Side-chain replacements in a minibinder against a Bacillota protein

The starting design is a 93-residue minibinder that rests its second and third helices against the target, a pyridoxamine 5'-phosphate oxidase N-terminal domain-containing protein from Bacillota. All structures and outcomes here are predictions, with no affinity measurements behind them.

Target sequence: MSTTVLGKPLTQTQLKEAILTFAQGRDTGYLGTVGPDGVRVSPVRCFMDNDLNVYIHSKGGTKFTNLAKNPQACLLVATPFQDDFHQVQGVQLFGKAQVAEPGSQLYAIAEELCPWQHPRDVRLIYLHTDRAVYVDRITGDVKDEWIR

Starting design: GLKEMEKRTDELKKLVNEYAKNPNSDKLRKMAKESGHKLGVRLVYLRNLGKYKADKNKSKKVKKRIEKDIKKLKKLLKEAMAEQKRIMEIEAQ

Backbone model:
Amino acid sequence: MSTTVLGKPLTQTQLKEAILTFAQGRDTGYLGTVGPDGVRVSPVRCFMDNDLNVYIHSKGGTKFTNLAKNPQACLLVATPFQDDFHQVQGVQLFGKAQVAEPGSQLYAIAEELCPWQHPRDVRLIYLHTDRAVYVDRITGDVKDEWIR
Amino acid sequence: GLKEMEKRTDELKKLVNEYAKNPNSDKLRKMAKESGHKLGVRLVYLRNLGKYKADKNKSKKVKKRIEKDIKKLKKLLKEAMAEQKRIMEIEAQ
């Protein structure tokens, strides 16, 4: 069914639980956006809800210009490589992002979820994840795709 | 679990009080910021995990116990966020 090379595929429920277990307690990711100058990858502080959606507070930068023209985005959350450079765990979260300003309902929802203080005037990037690729070469031999 | 989070919240409050008394200490500033950040991240994770487990569980007794823990975690998160705000206020002096 799935084309996983090294193991049996997880069910969609199992994949969601694995992704949540790996990513939800983490606070750093790398956001890919696309614009007229090509691809941009930006480090972001981020947090995830129980439905694999992602929330990012940021003041500005090219990612906002890119998202205004193309809402497609990818967030990578991954471990650093260890001494054994094949040992990585990570997830790529694909979807469409939208920008919300302070005072909007989406912004208020994010404030109830946010684990940290941030400046009052930062903007919000909300990533509605529609598929994710999960790799775990540390605790298992997994490469699978979750689809909404 | 929850008892550990209560302990860490109390420890954060003590650390922030020490920083308030020594606002020029880079060591205390860095320790307080790191402790507050890590606690906030952990509390949000545990609260979200609790909500996920409650949504999946059909036992009324188990759901009620989980919801009680979530309420305590929400209280601790509010306290941790308040301490993070105190740290920023001290830093800005």
């Amino acid at each position: 069914m799935s084309t996983t090379v090294l193991g049996k595929p997880l069910t969609q429920t199992q994949l969601k639980e694995a992704i949540l277990t790996f990513a939800q307690g983490r606070d750093t990711g790398y956001l890919g956006t696309v614009g007229p100058d090509g691809v941009r990858v930006s480090p972001v502080r981020c947090f995830m809800d129980n439905d694999l959606n992602v929330y990012i507070h940021s003041k500005g930068g090219t990612k906002f210009t890119n998202l205004a023209k193309n809402p497609q985005a990818c967030l990578l959350v991954a471990t650093p490589f260890q001494d054994d450079f094949h040992q990585v765990q990570g997830v790529q979260l694909f979807g469409k992002a939208q920008v919300a300003e302070p005072g909007s309902q989406l912004y208020a929802i994010a404030e109830e979820l946010c684990p940290w203080q941030h400046p009052r005037d930062v903007r919000l990037i909300y990533l509605h994840t529609d598929r994710a690729v999960y790799v775990d070469r540390i605790t298992g031999d997994v490469k699978d795709e979750w689809i909404r | 679990g929850l008892k550990e989070m209560e302990k860490r919240t109390d420890e954060l409050k003590k650390l922030v009080n020490e920083y308030a008394k020594n606002p020029n200490s880079d060591k205390l500033r860095k320790m307080a910021k790191e402790s507050g950040h890590k606690l906030g991240v952990r509390l949000v994770y545990l609260r979200n995990l609790g909500k996920y487990k409650a949504d999946k569980n059909k036992s009324k007794k188990v759901k009620k116990r989980i919801e009680k823990d979530i309420k305590k975690l929400k209280k601790l998160l509010k306290e941790a966020m308040a301490e993070q705000k105190r740290i920023m206020e001290i830093e800005a002096q």

Binder helix 2 runs along the target helix bearing E17, L20 and Q24 and also reaches the target's loop residues D27, N50, P115 and W116. Helix 3 meets the target loop at P115, W116 and Q117. Each variant makes replacements in the working design, meaning the best binder so far, and is compared with it.

1. Q: Binder K56 forms a salt bridge with target E17, while M81 lies against target P115, W116 and Q117, its backbone hydrogen-bonded to Q117. What do K56L and M81E do together? A: Predicted affinity falls. The variant has no reliable pose, and neither replacement can be singled out as the cause.

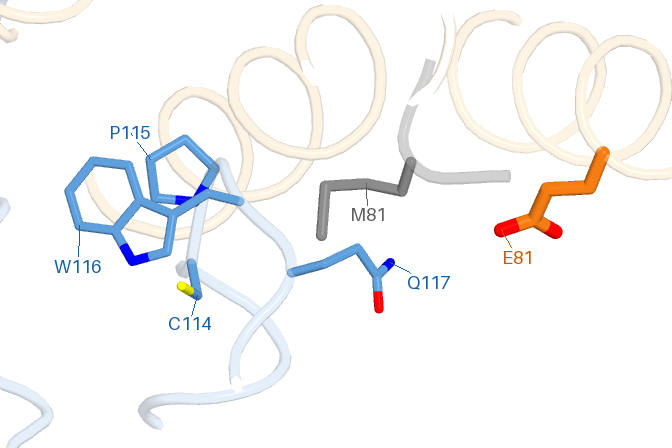
M81E near target P115, W116 and Q117, with the old side chain gray, the new one orange and target residues blue. Here and below, any dashes link polar atoms that lie close in one sampled model; the description keeps to bonds found in a majority of the models.

2. Q: Binder N48 touches target Q24 and hydrogen-bonds through its backbone to target N50. How does N48Y fare? A: It is predicted to bind more weakly. Its placement is uncertain, but an aromatic ring may be too bulky here.

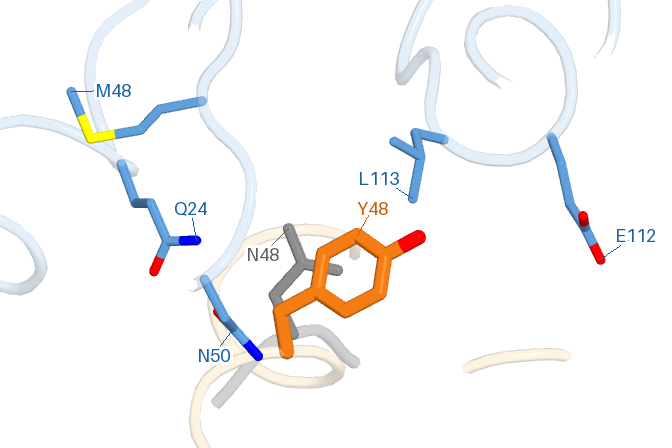
N48Y beside target Q24, M48 and N50.

3. Q: Binder Q84 hydrogen-bonds to the target backbone at P115 and Q117. What follows from Q84A? A: Predicted affinity decreases. No dependable pose emerges, though a methyl side chain cannot make those bonds, which probably explains the loss.

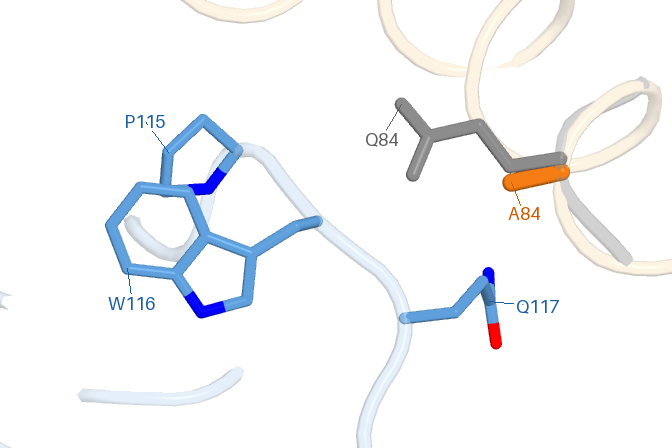
Q84A overlaid on the earlier pose, by target P115, W116 and Q117.

4. Q: N48D puts a carboxylate in place of the amide next to target Q24 and N50. Does the charge matter? A: By the model, this variant is less likely to bind. Its contacts are unresolved, but since size hardly changes, the negative charge or the lost hydrogen-bond donor is the likely cause.

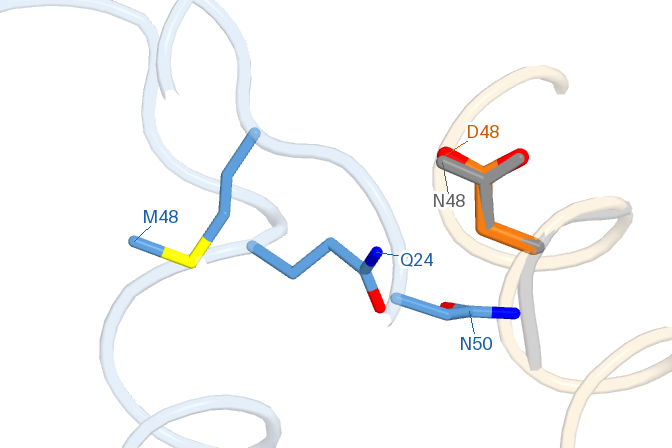
N48D overlaid on the earlier pose, by target Q24, M48 and N50.

5. Q: Binder V41 sits against target P115 and W116, and K85 grazes target Q117. What happens with V41A and K85A? A: The pair is predicted to bind more weakly, and no clear pose results. Losing valine's nonpolar contact is a plausible reason, although the two effects are not separated.

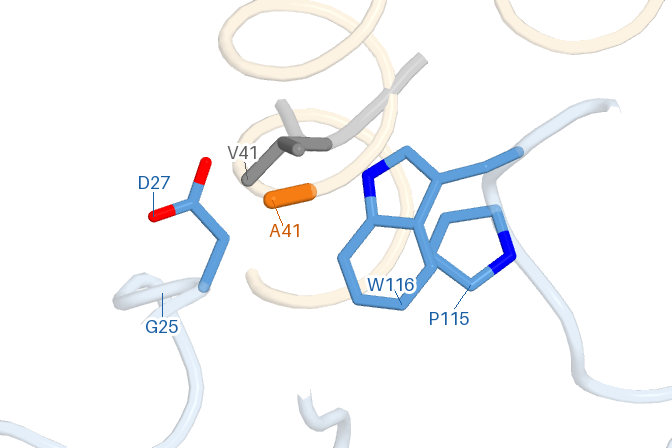
V41A among target G25, D27, P115 and W116.

6. Q: Binder Y52 hydrogen-bonds to target E17 and leans on both E17 and L20. How does Y52K compare? A: Predicted affinity falls. The binder cannot be placed reliably, but a positive charge near E17 apparently does not by itself make up for the tyrosine.

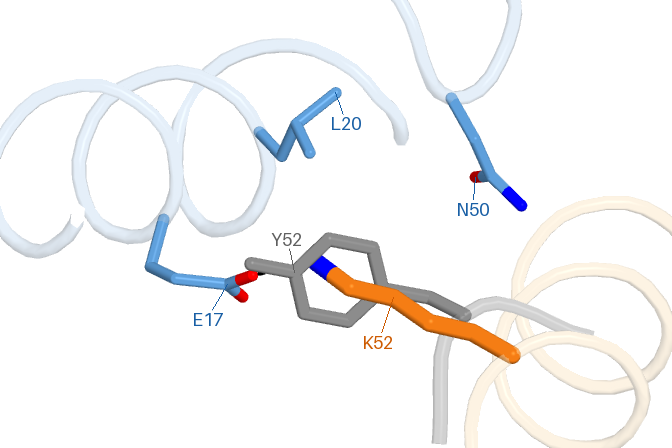
Y52K near target E17, L20 and N50.

7. Q: Y52R replaces the same tyrosine, beside target E17 and L20. What does arginine do? A: Predicted affinity rises sharply, and this becomes the working design. R52 forms a salt bridge with target E17, contacts L20 and N50, and hydrogen-bonds to Q24 and N50. Its broad guanidinium group probably links several partners in a way that lysine's single amino group cannot.

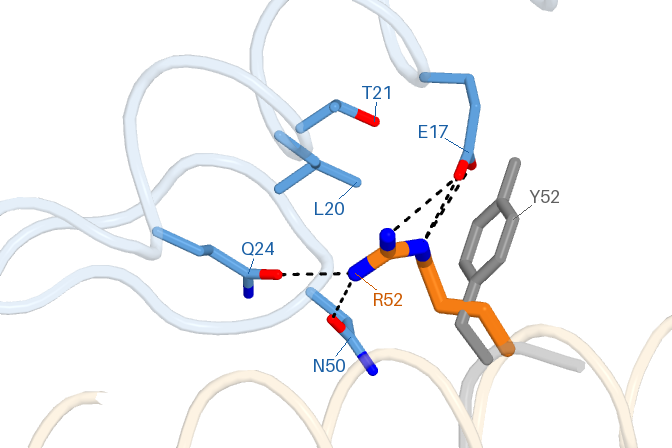
Y52R with target E17, L20, Q24 and N50.

8. Q: Binder N48 still touches target Q24, with its backbone bonded to target N50. What is the effect of N48H? A: The model makes this variant far less likely to bind. It has no trustworthy pose, but as with tyrosine, a rigid ring may fit poorly.

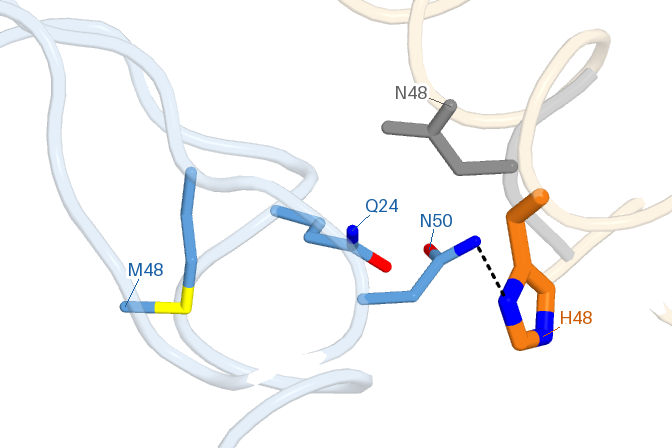
N48H beside target Q24, M48 and N50.

9. Q: Binder Y45 covers target Q24 and G25, and N48 meets target Q24 and N50. What comes of Y45N with N48L? A: Predicted affinity is about the same, so neither is kept. N45 touches only Q24, while L48 contacts Q24 and N50 and retains the backbone bond, which needs no particular side chain. Both replacements seem tolerated, unless their effects cancel.

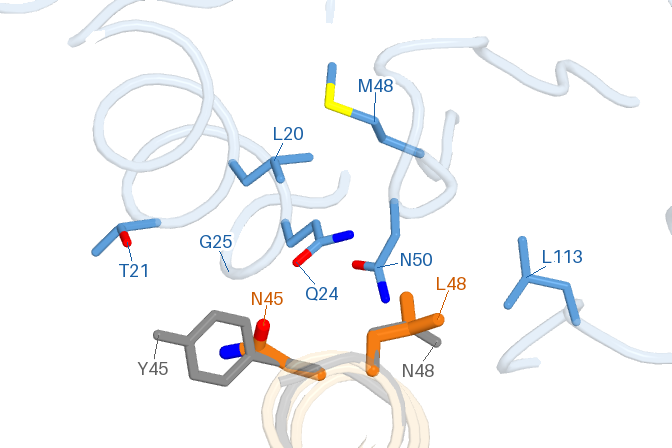
Y45N and N48L near target Q24, G25 and N50.

10. Q: Binder L49 only brushes target E17, and K85 rests on target Q117. How do L49R and K85E fare? A: Predicted affinity holds roughly steady, and the working design stays. R49 grazes target Q24 and E85 grazes Q117, suggesting that both sit at the forgiving rim of the interface.

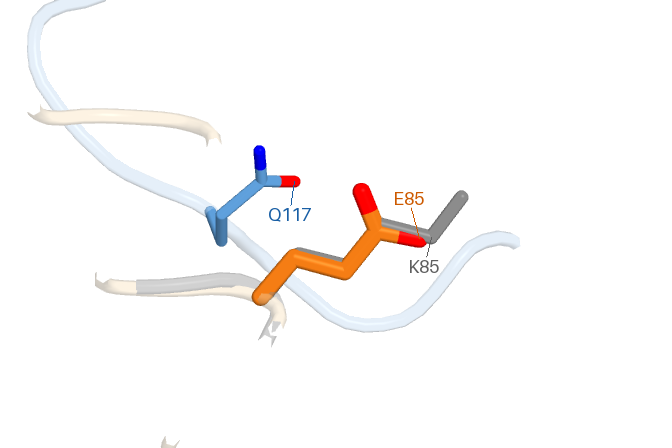
K85E beside target Q117.

11. Q: Binder N48 adjoins target Q24 and N50, while R52 links target E17, L20, Q24 and N50. What do N48Y and R52F do? A: The variant is predicted to bind much more weakly, and its pose is uncertain. Phenylalanine cannot supply arginine's polar bonds, and N48Y is unfavorable alone in variant 2, so both may contribute.

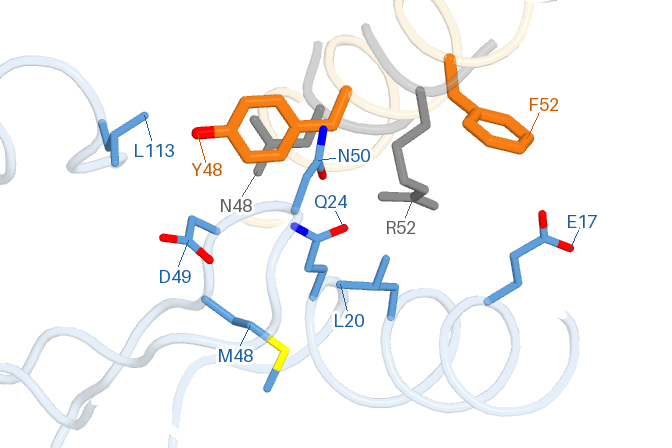
N48Y and R52F among target E17, L20, Q24 and N50.

12. Q: Binder Q84 bonds to the backbone of target P115 and Q117 and lies against Q117. What does Q84Y do? A: Predicted affinity decreases steeply. Y84 still touches Q117 but makes neither bond, and binder M81 loses its backbone bond to Q117 while M88 loses its contact there. Binder V41 gains a contact with target D27 and R47 a bond to the backbone of target L113, but these apparently cannot offset a loosened helix 3.

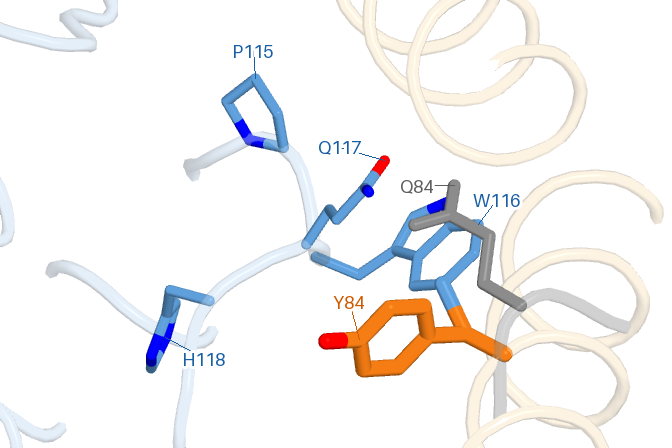
Q84Y along target P115, W116, Q117 and H118.

13. Q: Q84L sets a nonpolar side chain of similar size where glutamine bonds to target P115 and Q117. What results? A: Binding is far less likely, by the model. No reliable contacts can be read, but leucine would presumably leave those backbone groups without a partner.

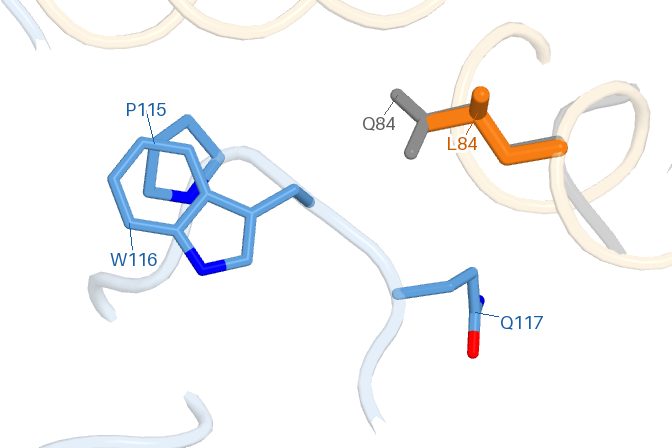
Q84L overlaid on the earlier pose, by target P115, W116 and Q117.

14. Q: R52P replaces the helix 2 arginine that joins target E17, L20, Q24 and N50. How does it compare? A: Predicted affinity falls sharply, leaving no dependable pose. Proline cannot make arginine's bonds and may also distort the helix.

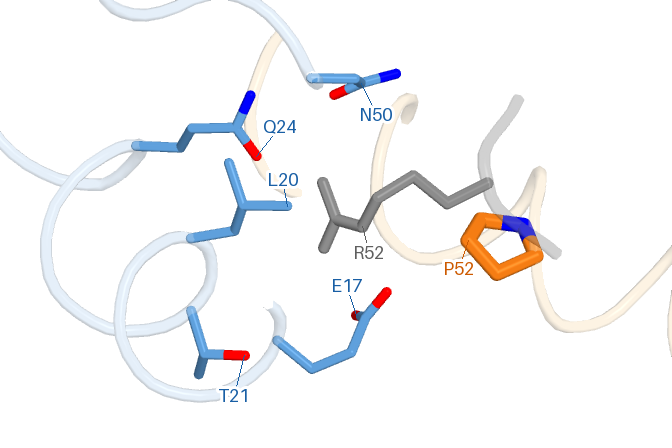
R52P near target E17, L20, Q24 and N50.

15. Q: Binder R47 hydrogen-bonds to the backbone of target E112. What follows from R47L? A: The variant is predicted to bind more tightly and becomes the working design. L47 makes no lasting contact with the target, so the contacts do not explain the gain.

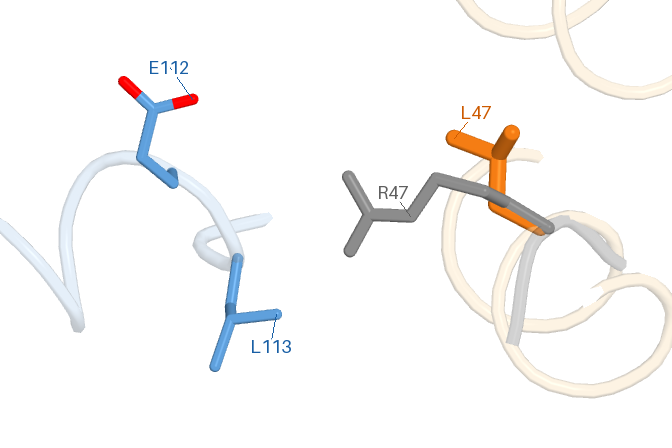
R47L beside target E112 and L113.

16. Q: Binder Q84 now touches target W116 and Q117 while bonding to the backbone of P115 and Q117. What happens with Q84N? A: Predicted affinity decreases. N84 only skims Q117, so an amide on a chain one carbon shorter seems unable to reach the target backbone.

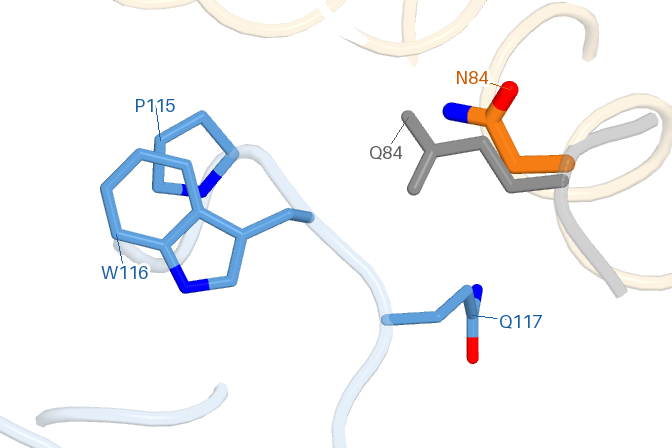
Q84N by target P115, W116 and Q117.

17. Q: Binder K56 still pairs with target E17. What does K56N do? A: Predicted affinity is essentially unchanged, and K56 stays. N56 has no persistent target contact. The salt bridge appears dispensable, perhaps because binder R52 also engages E17.

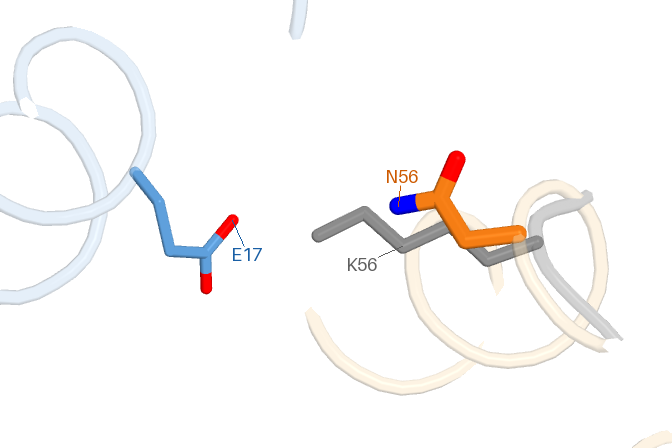
K56N near target E17.

18. Q: Binder V41 now contacts target G25 and W116, while M81 lies along target P115, W116 and Q117 with a backbone bond to Q117. How do V41L and M81K fare? A: Predicted affinity increases greatly, and both are kept. L41 additionally reaches target R26. K81 hydrogen-bonds to the backbone of target E111 and C114 and still touches P115 and Q117. Elsewhere, binder H37 gains hydrogen bonds to target W116, and Y45 reaches target T21. Fuller packing by leucine and lysine's ability to bond to backbone carbonyls may both help, but neither is tested alone.

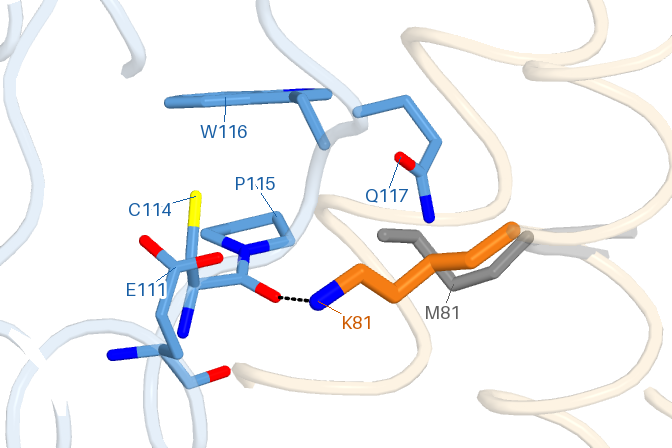
M81K with target E111, C114, P115, W116 and Q117.

The best design overall carries V41L, R47L, Y52R and M81K, and is predicted to bind far more tightly than the start, with a confidently modelled interface.

Final design: GLKEMEKRTDELKKLVNEYAKNPNSDKLRKMAKESGHKLGLRLVYLLNLGKRKADKNKSKKVKKRIEKDIKKLKKLLKEAKAEQKRIMEIEAQ

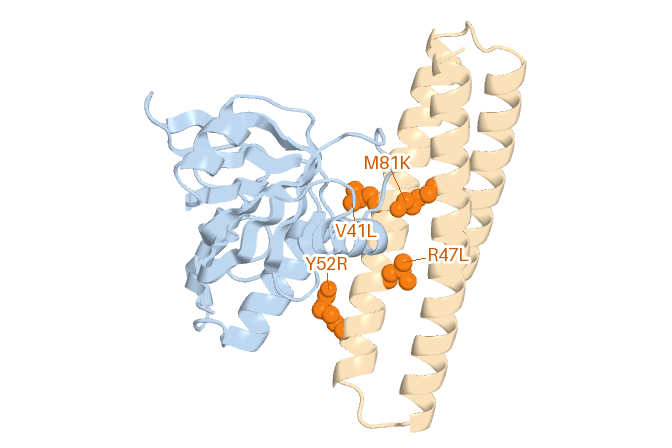
The whole final complex, with the target pale blue, the binder pale orange and side chains that differ from the start as orange spheres.

The predictions favor a binder anchored at two polar sites. On helix 2, arginine at 52 ties together target E17, Q24 and N50 and outperforms tyrosine, lysine and proline. On helix 3, glutamine at 84 appears to have both the length and the amide needed to bond to the target loop's backbone. Around these anchors, binder H37, V44, Y45 and M88 add packing. Leucine at 41 and lysine at 81 are favored as a pair, and leucine at 47 is preferred to arginine despite lacking a steady contact.

Binder positions 45, 49, 56 and 85 look more permissive once R52 is present, and position 48 accepts asparagine or, alongside Y45N, leucine. The predictions argue against aromatic rings or aspartate at 48, against lysine or proline at 52, and against shorter, nonpolar or aromatic side chains at 84. They also disfavor the pairs V41A with K85A and K56L with M81E.